A protein surface that mixes acidic, basic and neutral polar side chains with only a few hydrocarbon groups poses a problem for a binder: every polar group taken out of water needs a suitable new partner. Such was the site on the target, a bacterial transport-associated OB type 1 domain-containing protein, where strands and loops faced a nanobody (VHH). All structures and effects described here came from computation, and none from experiment.

Target sequence: MMSLELDVKIGVGTKVILGVKASSVAIAKDFSGELSYANQLELVIQNIQEGELLCSLDLKAKNFELESIITLASKNRMKLQVTDTITALIKSSDLYITAVL

Starting nanobody: QVQLQESGGGLVQAGGSLRLSCAASGSSVSRYNVGWYRQAPGKLRELVAAIATNDIEIYADSVKGRFTISRDNAKNTVYLQMNSLKAEDTAVYYCNAFINTRYTYANYWGQGTQVTVSS

Co-folded model of the target and the binder:
Amino acid sequence: MMSLELDVKIGVGTKVILGVKASSVAIAKDFSGELSYANQLELVIQNIQEGELLCSLDLKAKNFELESIITLASKNRMKLQVTDTITALIKSSDLYITAVL
Amino acid sequence: QVQLQESGGGLVQAGGSLRLSCAASGSSVSRYNVGWYRQAPGKLRELVAAIATNDIEIYADSVKGRFTISRDNAKNTVYLQMNSLKAEDTAVYYCNAFINTRYTYANYWGQGTQVTVSS
């Protein structure tokens, strides 16, 4: 019995659109040192929506937007607010292909 | 340590345009995330647009496509170009300079400039 086959044939130079779950986007602020995250993106907080335990951050780059979900405790400890610049951290294994162009 | 002076407000008819200026003194405007906020009577102050130190621009949904923020480092000034103005854009507009780093937290506000959009 074979496992589900999920292969997409992708050659060098193929353009794709990538996605990431908001819960897989970590945030660093004013950090120095080495991180194992291959994807480190400088973004601006454009909106914060607070829940009881979690908050959603809408993050802006020049040409795209991301969402990150973090704990309310982390948001408060880091003193995050709209207009803050932060580094979004994403493991390459958490990226998925949403479209092949 | 930075002082902010807004100008360019006034009375304008719906569909018209204004350009607001936020002139900074005492420090370079490029060291801060600079934002325009507005507050109408009886409402909370809300973000309109901002330009971050890395030049990323953000806009409230209500102004996207109509307003443009820009920074002129030589004049130490941030501008808000407001086009296609609507009555709901009537408010006092405030300039804000904000920085939040490990070593520095600062949050400076200007005195505000009134924008009134008549129908």

Numbering runs sequentially along each chain, not by an antibody scheme, and every change refers to the nanobody. At the start, its CDR2 residues Ala52, Ile56 and Ile58 gathered around target Val44, while Asn33 in CDR1 hydrogen-bonded to the backbone of target Thr83. In CDR3, Phe98, Asn100 and Arg102 met the target around Lys29, Asp30, Lys79, Gln81 and Asp84. Each variant was built on the best design so far, the current lead, and compared with it.

## Variant 1

The CDR3 change p.Arg102Lys was predicted to be tolerated, with no clear gain. Lysine kept the positive charge, the packing against target Asp30 and the main-chain hydrogen bond to it, but lost arginine's bond to that residue's backbone. Elsewhere, nanobody Lys64 gained a salt bridge with target Glu65. The starting design remained the current lead.

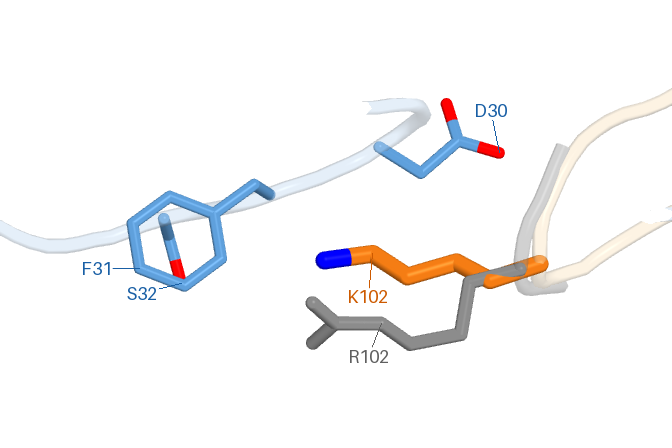
The p.Arg102Lys change near target Asp30, Phe31 and Ser32, with the old side chain gray, the new one orange and target residues blue. Here and below, any dashes link polar atoms that lie close in one sampled model; the description keeps to bonds found in a majority of the models.

## Variant 2

With p.Thr101Asn, the modelled interface improved. Both threonine and asparagine only grazed target Asp30 from this CDR3 position, so the contacts did not explain the gain. The variant became the current lead.

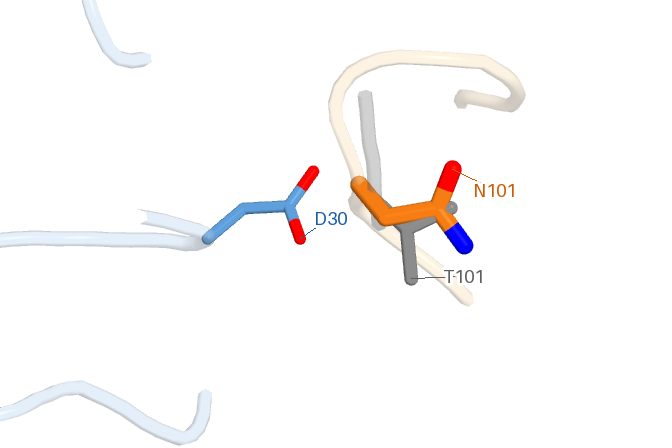
The p.Thr101Asn change beside target Asp30.

## Variant 3

In CDR1, p.Val34Leu was expected to reduce affinity. Neither side chain made steady contact with the target, yet nanobody Leu47 lost its packing on target Thr83, and Ile58 lost both Lys60 and Thr83 of the target. The larger leucine may have displaced neighbours within the nanobody. Val34 was retained.

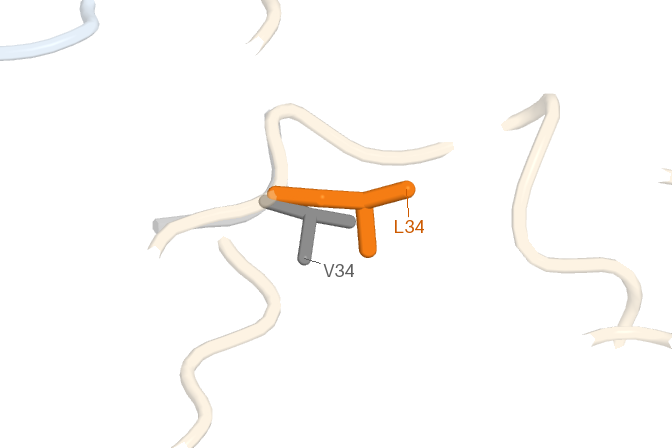
The p.Val34Leu change, with no target residue close enough to be drawn.

## Variant 4

The CDR3 pair p.Arg102Lys + p.Ala106Gly was predicted to be advantageous. The visible contacts gave no reason for this. Lys102 kept the main-chain hydrogen bond to target Asp30 but lacked the packing and salt bridge that arginine made in the current lead, and nanobody Tyr105 lost a hydrogen bond to target Gln81. Position 106 had no steady target contact before or after.

Glycine may have let the loop settle differently, but it was never tried alone, and lysine had been neutral only in a design with Thr101. Both changes were carried forward.

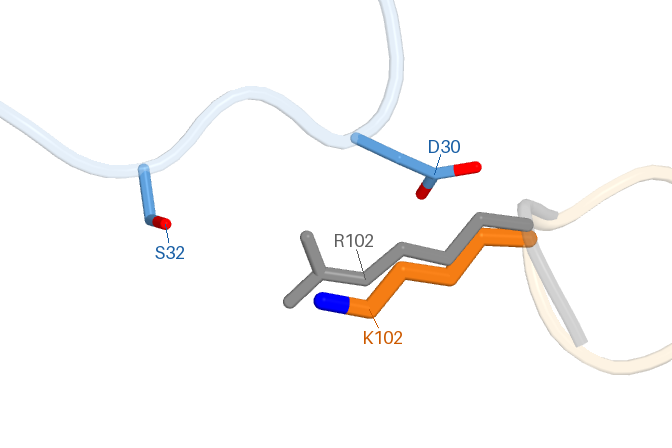
The p.Arg102Lys change with target Asp30 and Ser32.

## Variant 5

Combining p.Asn33Thr + p.Ala50Leu was predicted to be severely damaging. No reliable bound arrangement emerged. In the current lead, both residues had rested on target Thr83, with Asn33 also bonding to its backbone. Threonine might have been too short to make that bond, or leucine too bulky for the space that alanine filled in CDR2. Neither change was kept.

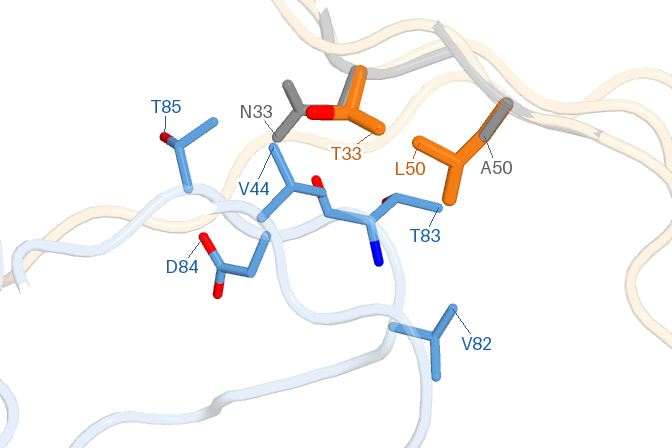
The p.Asn33Thr + p.Ala50Leu variant laid onto the earlier pose, with target Val44, Val82, Thr83, Asp84 and Thr85.

## Variant 6

The changes p.Phe98Asn + p.Asn101Thr were expected to enhance affinity. Phe98 had laid its ring against target Gln81 and Asp84, whereas Asn98 hydrogen-bonded to target Gln81 and Thr83. An amide plausibly suited this polar patch better than a ring with no ordinary hydrogen-bonding groups. The restored Thr101 still only brushed target Asp30.

Further hydrogen bonds appeared, from nanobody Asn54 to target Glu42, from the Tyr59 main chain to target Gln46, and from Lys102 to the backbone of target Asp30. In exchange, nanobody Leu47, Ala50 and Asn100 lost packing on target Val82, Thr83 and Lys29, respectively. Asn98 seemed the likelier contributor, although its effect was not isolated. This variant became the current lead.

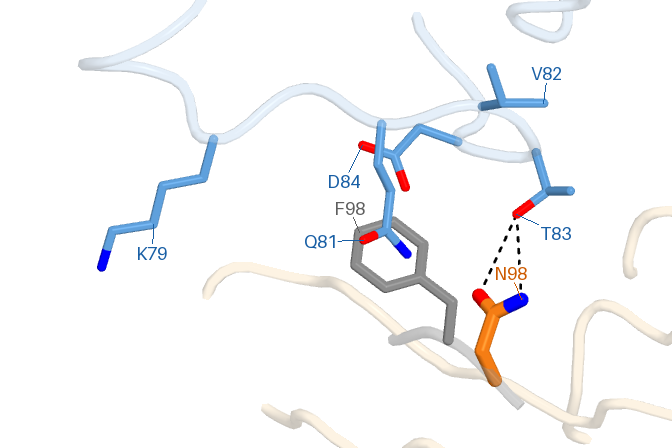
The p.Phe98Asn change among target Lys79, Gln81, Val82, Thr83 and Asp84.

## Variant 7

The modelled interface deteriorated sharply with p.Glu57Lys + p.Asn100Asp. Asn100 had hydrogen-bonded to target Asp84 and the backbone of Lys79, packed on Gln81 and Asp84, and bound Lys29 through its own main chain. Asp100 merely skimmed target Lys29, Asp30 and Gln81. Aspartate has nearly the shape of asparagine, but its charged side chain cannot donate hydrogen bonds, which probably mattered here.

The charge reversal at CDR2 position 57 may also have contributed, although both residues there only grazed target Lys60. The pair was discarded.

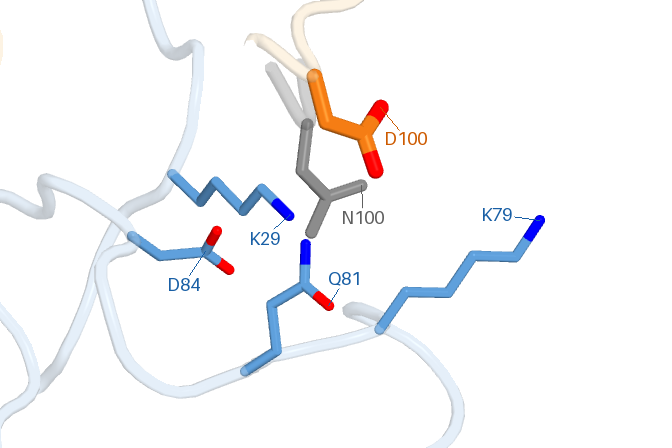
The p.Asn100Asp change with target Lys29, Lys79, Gln81 and Asp84.

## Variant 8

Predicted affinity was essentially unchanged by p.Asp55Gly + p.Thr104Val. Asp55 in CDR2 had made only glancing contact with target Lys62, and glycine made none that persisted. Position 104 in CDR3 had no steady partner as either threonine or valine. Both sites appeared peripheral, and the current lead stood.

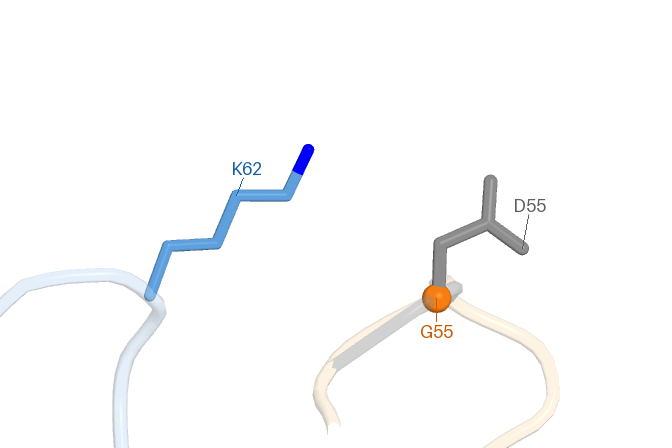
The p.Asp55Gly change near target Lys62.

## Variant 9

Within CDR2, p.Asn54His + p.Ile56Met was expected to reduce affinity greatly. His54 preserved a hydrogen bond to target Glu42 and added packing on Thr85. Met56 still lay against target Val44 and Ala61 but lost isoleucine's contact with Lys60.

Nanobody Asn33 and Ile58 also ceased to pack on target Thr83, and Ala52 left target Val44. New contacts, from nanobody Leu47 to target Gln46 and Thr83 and a salt bridge from nanobody Asp61 to target Lys60, did not compensate. The larger side chains may have shifted the fit, and neither was adopted.

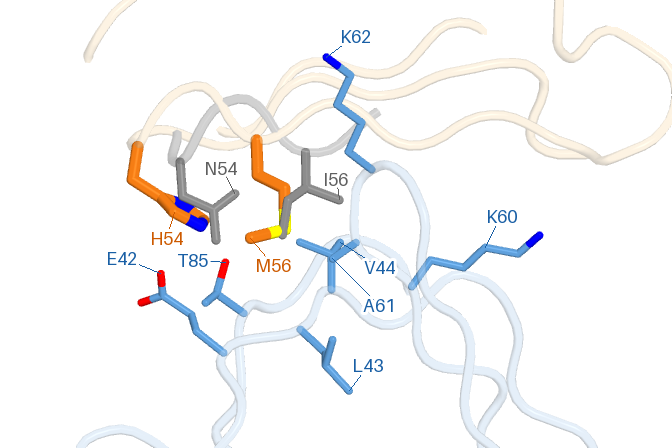
The p.Asn54His + p.Ile56Met changes with target Glu42, Leu43, Val44, Lys60, Ala61, Lys62 and Thr85.

## Variant 10

For p.Ile56Val + p.Ile58Glu, the prediction was one of heavy damage. The complex could no longer be modelled with confidence. Both isoleucines had covered target Val44 and Lys60, with Ile58 extending to Gln46 and Thr83. Valine shortened one side chain, while glutamate put a charge where hydrocarbon had packed. Either could have undermined the patch, and both isoleucines were retained.

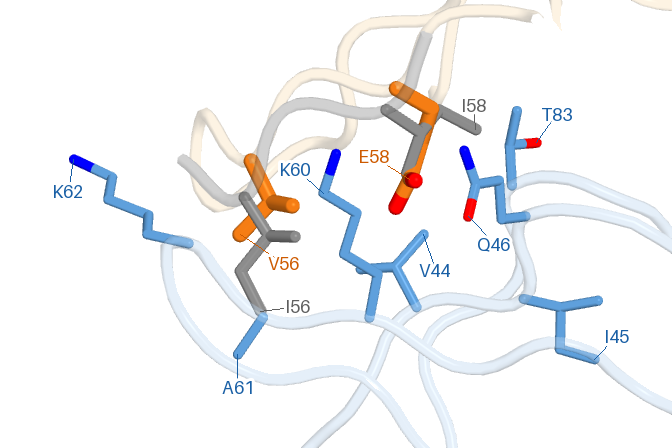
The p.Ile56Val + p.Ile58Glu changes with target Val44, Ile45, Gln46, Lys60, Ala61, Lys62 and Thr83.

## Variant 11

On its own, p.Asn100Glu was expected to reduce affinity markedly. Glutamate formed a salt bridge with target Lys29, but it gave up asparagine's hydrogen bonds and brought a negative charge close to target Asp84. Nanobody Asn33 lost its hold on target Thr83 and Ala52 left target Val44, although the Glu57 main chain gained a bond to target Lys60.

As with aspartate, the loss of a donor beside an acidic residue offered a likely explanation. A new salt bridge was not enough to offset it, and Asn100 stayed.

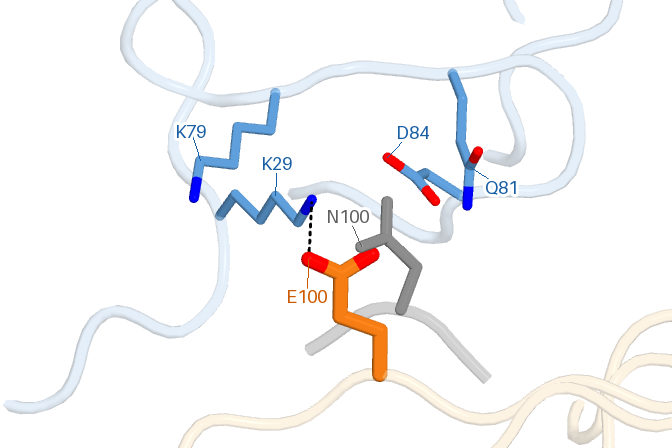
The p.Asn100Glu change with target Lys29, Lys79, Gln81 and Asp84.

## Variant 12

With p.Ile56Leu + p.Tyr59Phe, the modelled interface deteriorated. Leu56 kept target Val44 and Ala61 but exchanged contact with Lys60 for Lys62. Phe59 preserved the hydrogen bond to target Gln46, which used the nanobody's main chain and needed no hydroxyl. The altered branching at position 56 was thus the more visible suspect, though not a proven one. The current lead was unchanged.

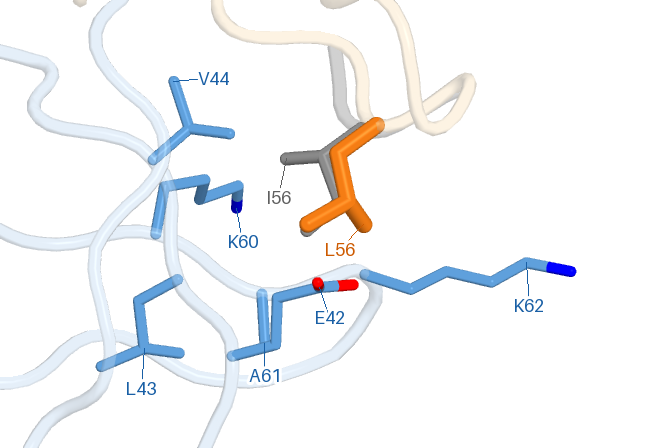
The p.Ile56Leu change with target Glu42, Leu43, Val44, Lys60, Ala61 and Lys62.

## Variant 13

The combination p.Asn54Gln + p.Thr101Tyr was predicted to be strongly damaging. Gln54 now bonded to the backbone of target Glu42. Tyr101, unlike the marginal threonine, hydrogen-bonded to that glutamate and packed on target Thr85.

The nanobody also gained contacts from Thr53, Ile58 and Tyr103 to target Thr85, Val82 and Asp30, respectively. However, Ile58 left target Val44 and Lys60, and Tyr59 lost its bond to target Gln46. The new interactions seemed to come at the expense of the established CDR2 fit, and the variant was set aside.

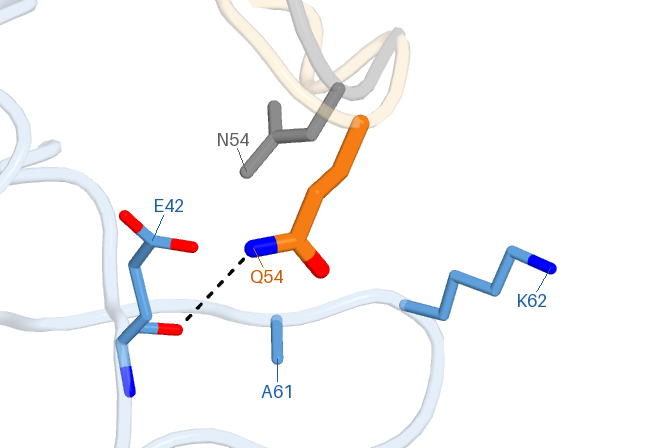
The p.Asn54Gln change, with the old binder laid onto the new pose, near target Glu42, Ala61 and Lys62.

## Variant 14

A large loss of affinity was expected from p.Ile58Ala alone. No dependable pose was found. A methyl group presumably could not span target Val44, Gln46, Lys60 and Thr83 as isoleucine had. Together with the glutamate variant, this suggested a need for nonpolar bulk, and Ile58 was kept.

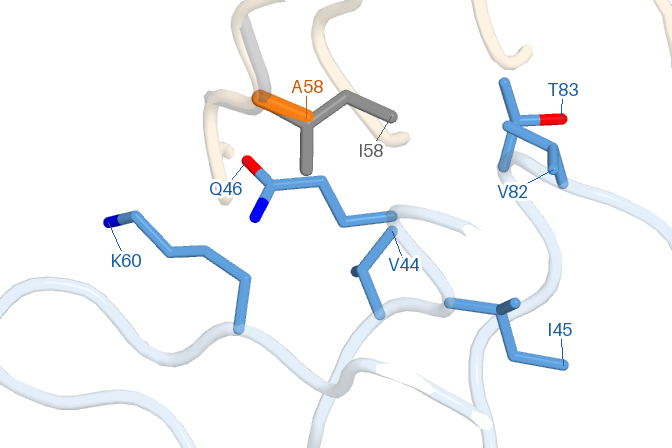
The p.Ile58Ala variant laid onto the earlier pose, with target Val44, Ile45, Gln46, Lys60, Val82 and Thr83.

## Variant 15

After p.Asp55Glu + p.Asn98Thr, the modelled interface deteriorated substantially. Thr98 made only fleeting contact with target Thr83, where asparagine had hydrogen-bonded to both Gln81 and Thr83. Glu55 lost aspartate's faint contact with target Lys62. Nanobody Asn54, Tyr59 and Lys64 lost their links to target Glu42, Gln46 and Glu65, although Asn100 gained a hydrogen bond to target Lys29.

Since position 55 had accepted glycine, threonine's shorter reach at 98 was the likelier cause. Neither change was carried forward.

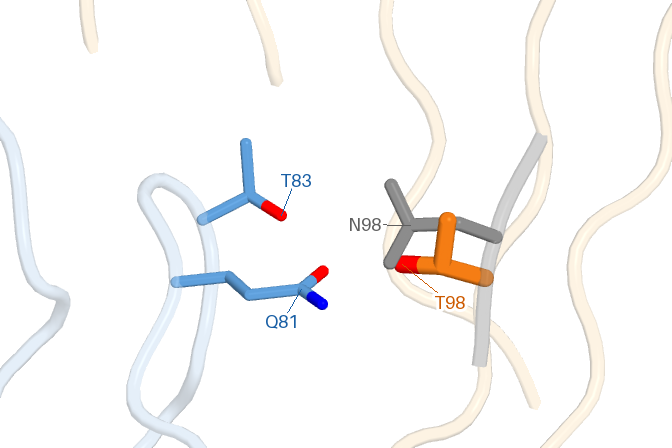
The p.Asn98Thr change with target Gln81 and Thr83.

## Variant 16

The pair p.Asn54Asp + p.Asn100Leu was predicted to be highly damaging. The model gave no credible placement of the nanobody. Aspartate would have set a negative charge beside target Glu42, while leucine, like the acids tried at position 100, could not donate side-chain hydrogen bonds to target Asp84 or the Lys79 backbone. The effects could not be separated, and both asparagines stayed.

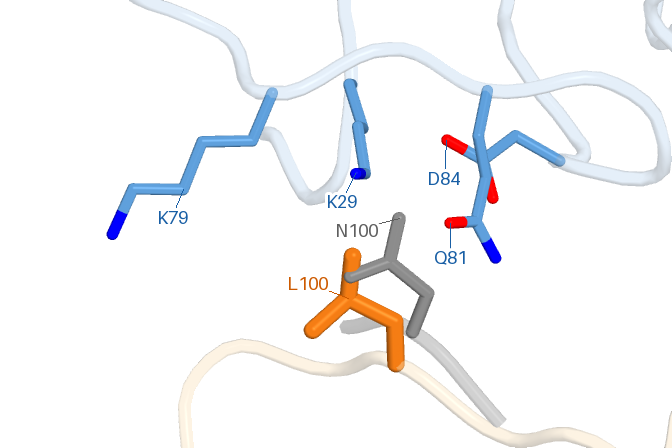
The p.Asn100Leu change laid onto the earlier pose, with target Lys29, Lys79, Gln81 and Asp84.

## The resulting design

Variant 6 was the best overall. It differed from the start by p.Phe98Asn + p.Arg102Lys + p.Ala106Gly, position 101 having returned to threonine. Its modelled interface was much improved over the original, though predicted with only moderate confidence.

Final nanobody: QVQLQESGGGLVQAGGSLRLSCAASGSSVSRYNVGWYRQAPGKLRELVAAIATNDIEIYADSVKGRFTISRDNAKNTVYLQMNSLKAEDTAVYYCNANINTKYTYGNYWGQGTQVTVSS

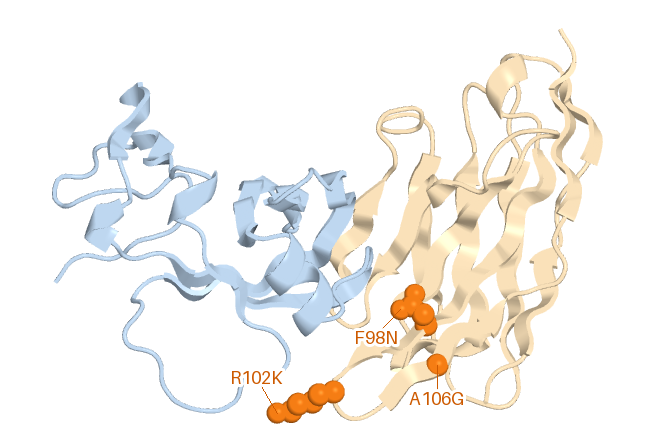
The whole final complex, with the target pale blue, the binder pale orange and side chains that differ from the start as orange spheres.

The predictions favored a binder with a close-fitting nonpolar patch flanked by neutral amides. Ile58, supported by Ile56 and Ala52, covered the area around target Val44 and Lys60. Asn100 supplied hydrogen bonds to target Asp84 and the Lys79 backbone, Asn98 to Gln81 and Thr83, Asn33 to the Thr83 backbone, and Asn54 to Glu42. Position 102 accepted lysine or arginine beside target Asp30, and nanobody Tyr59 and Lys64 added links to target Gln46 and Glu65.

The clearest things to avoid, each shown by a single change, were trimming Ile58, placing an acid at 100 and enlarging Val34. Paired changes also argued, less directly, against replacing Ile56 or the other interface asparagines. Positions 55 and 104 appeared to offer more freedom. Throughout, the predictions favored preserving the CDR2 packing and the amide hydrogen bonds over adding contacts that displaced them.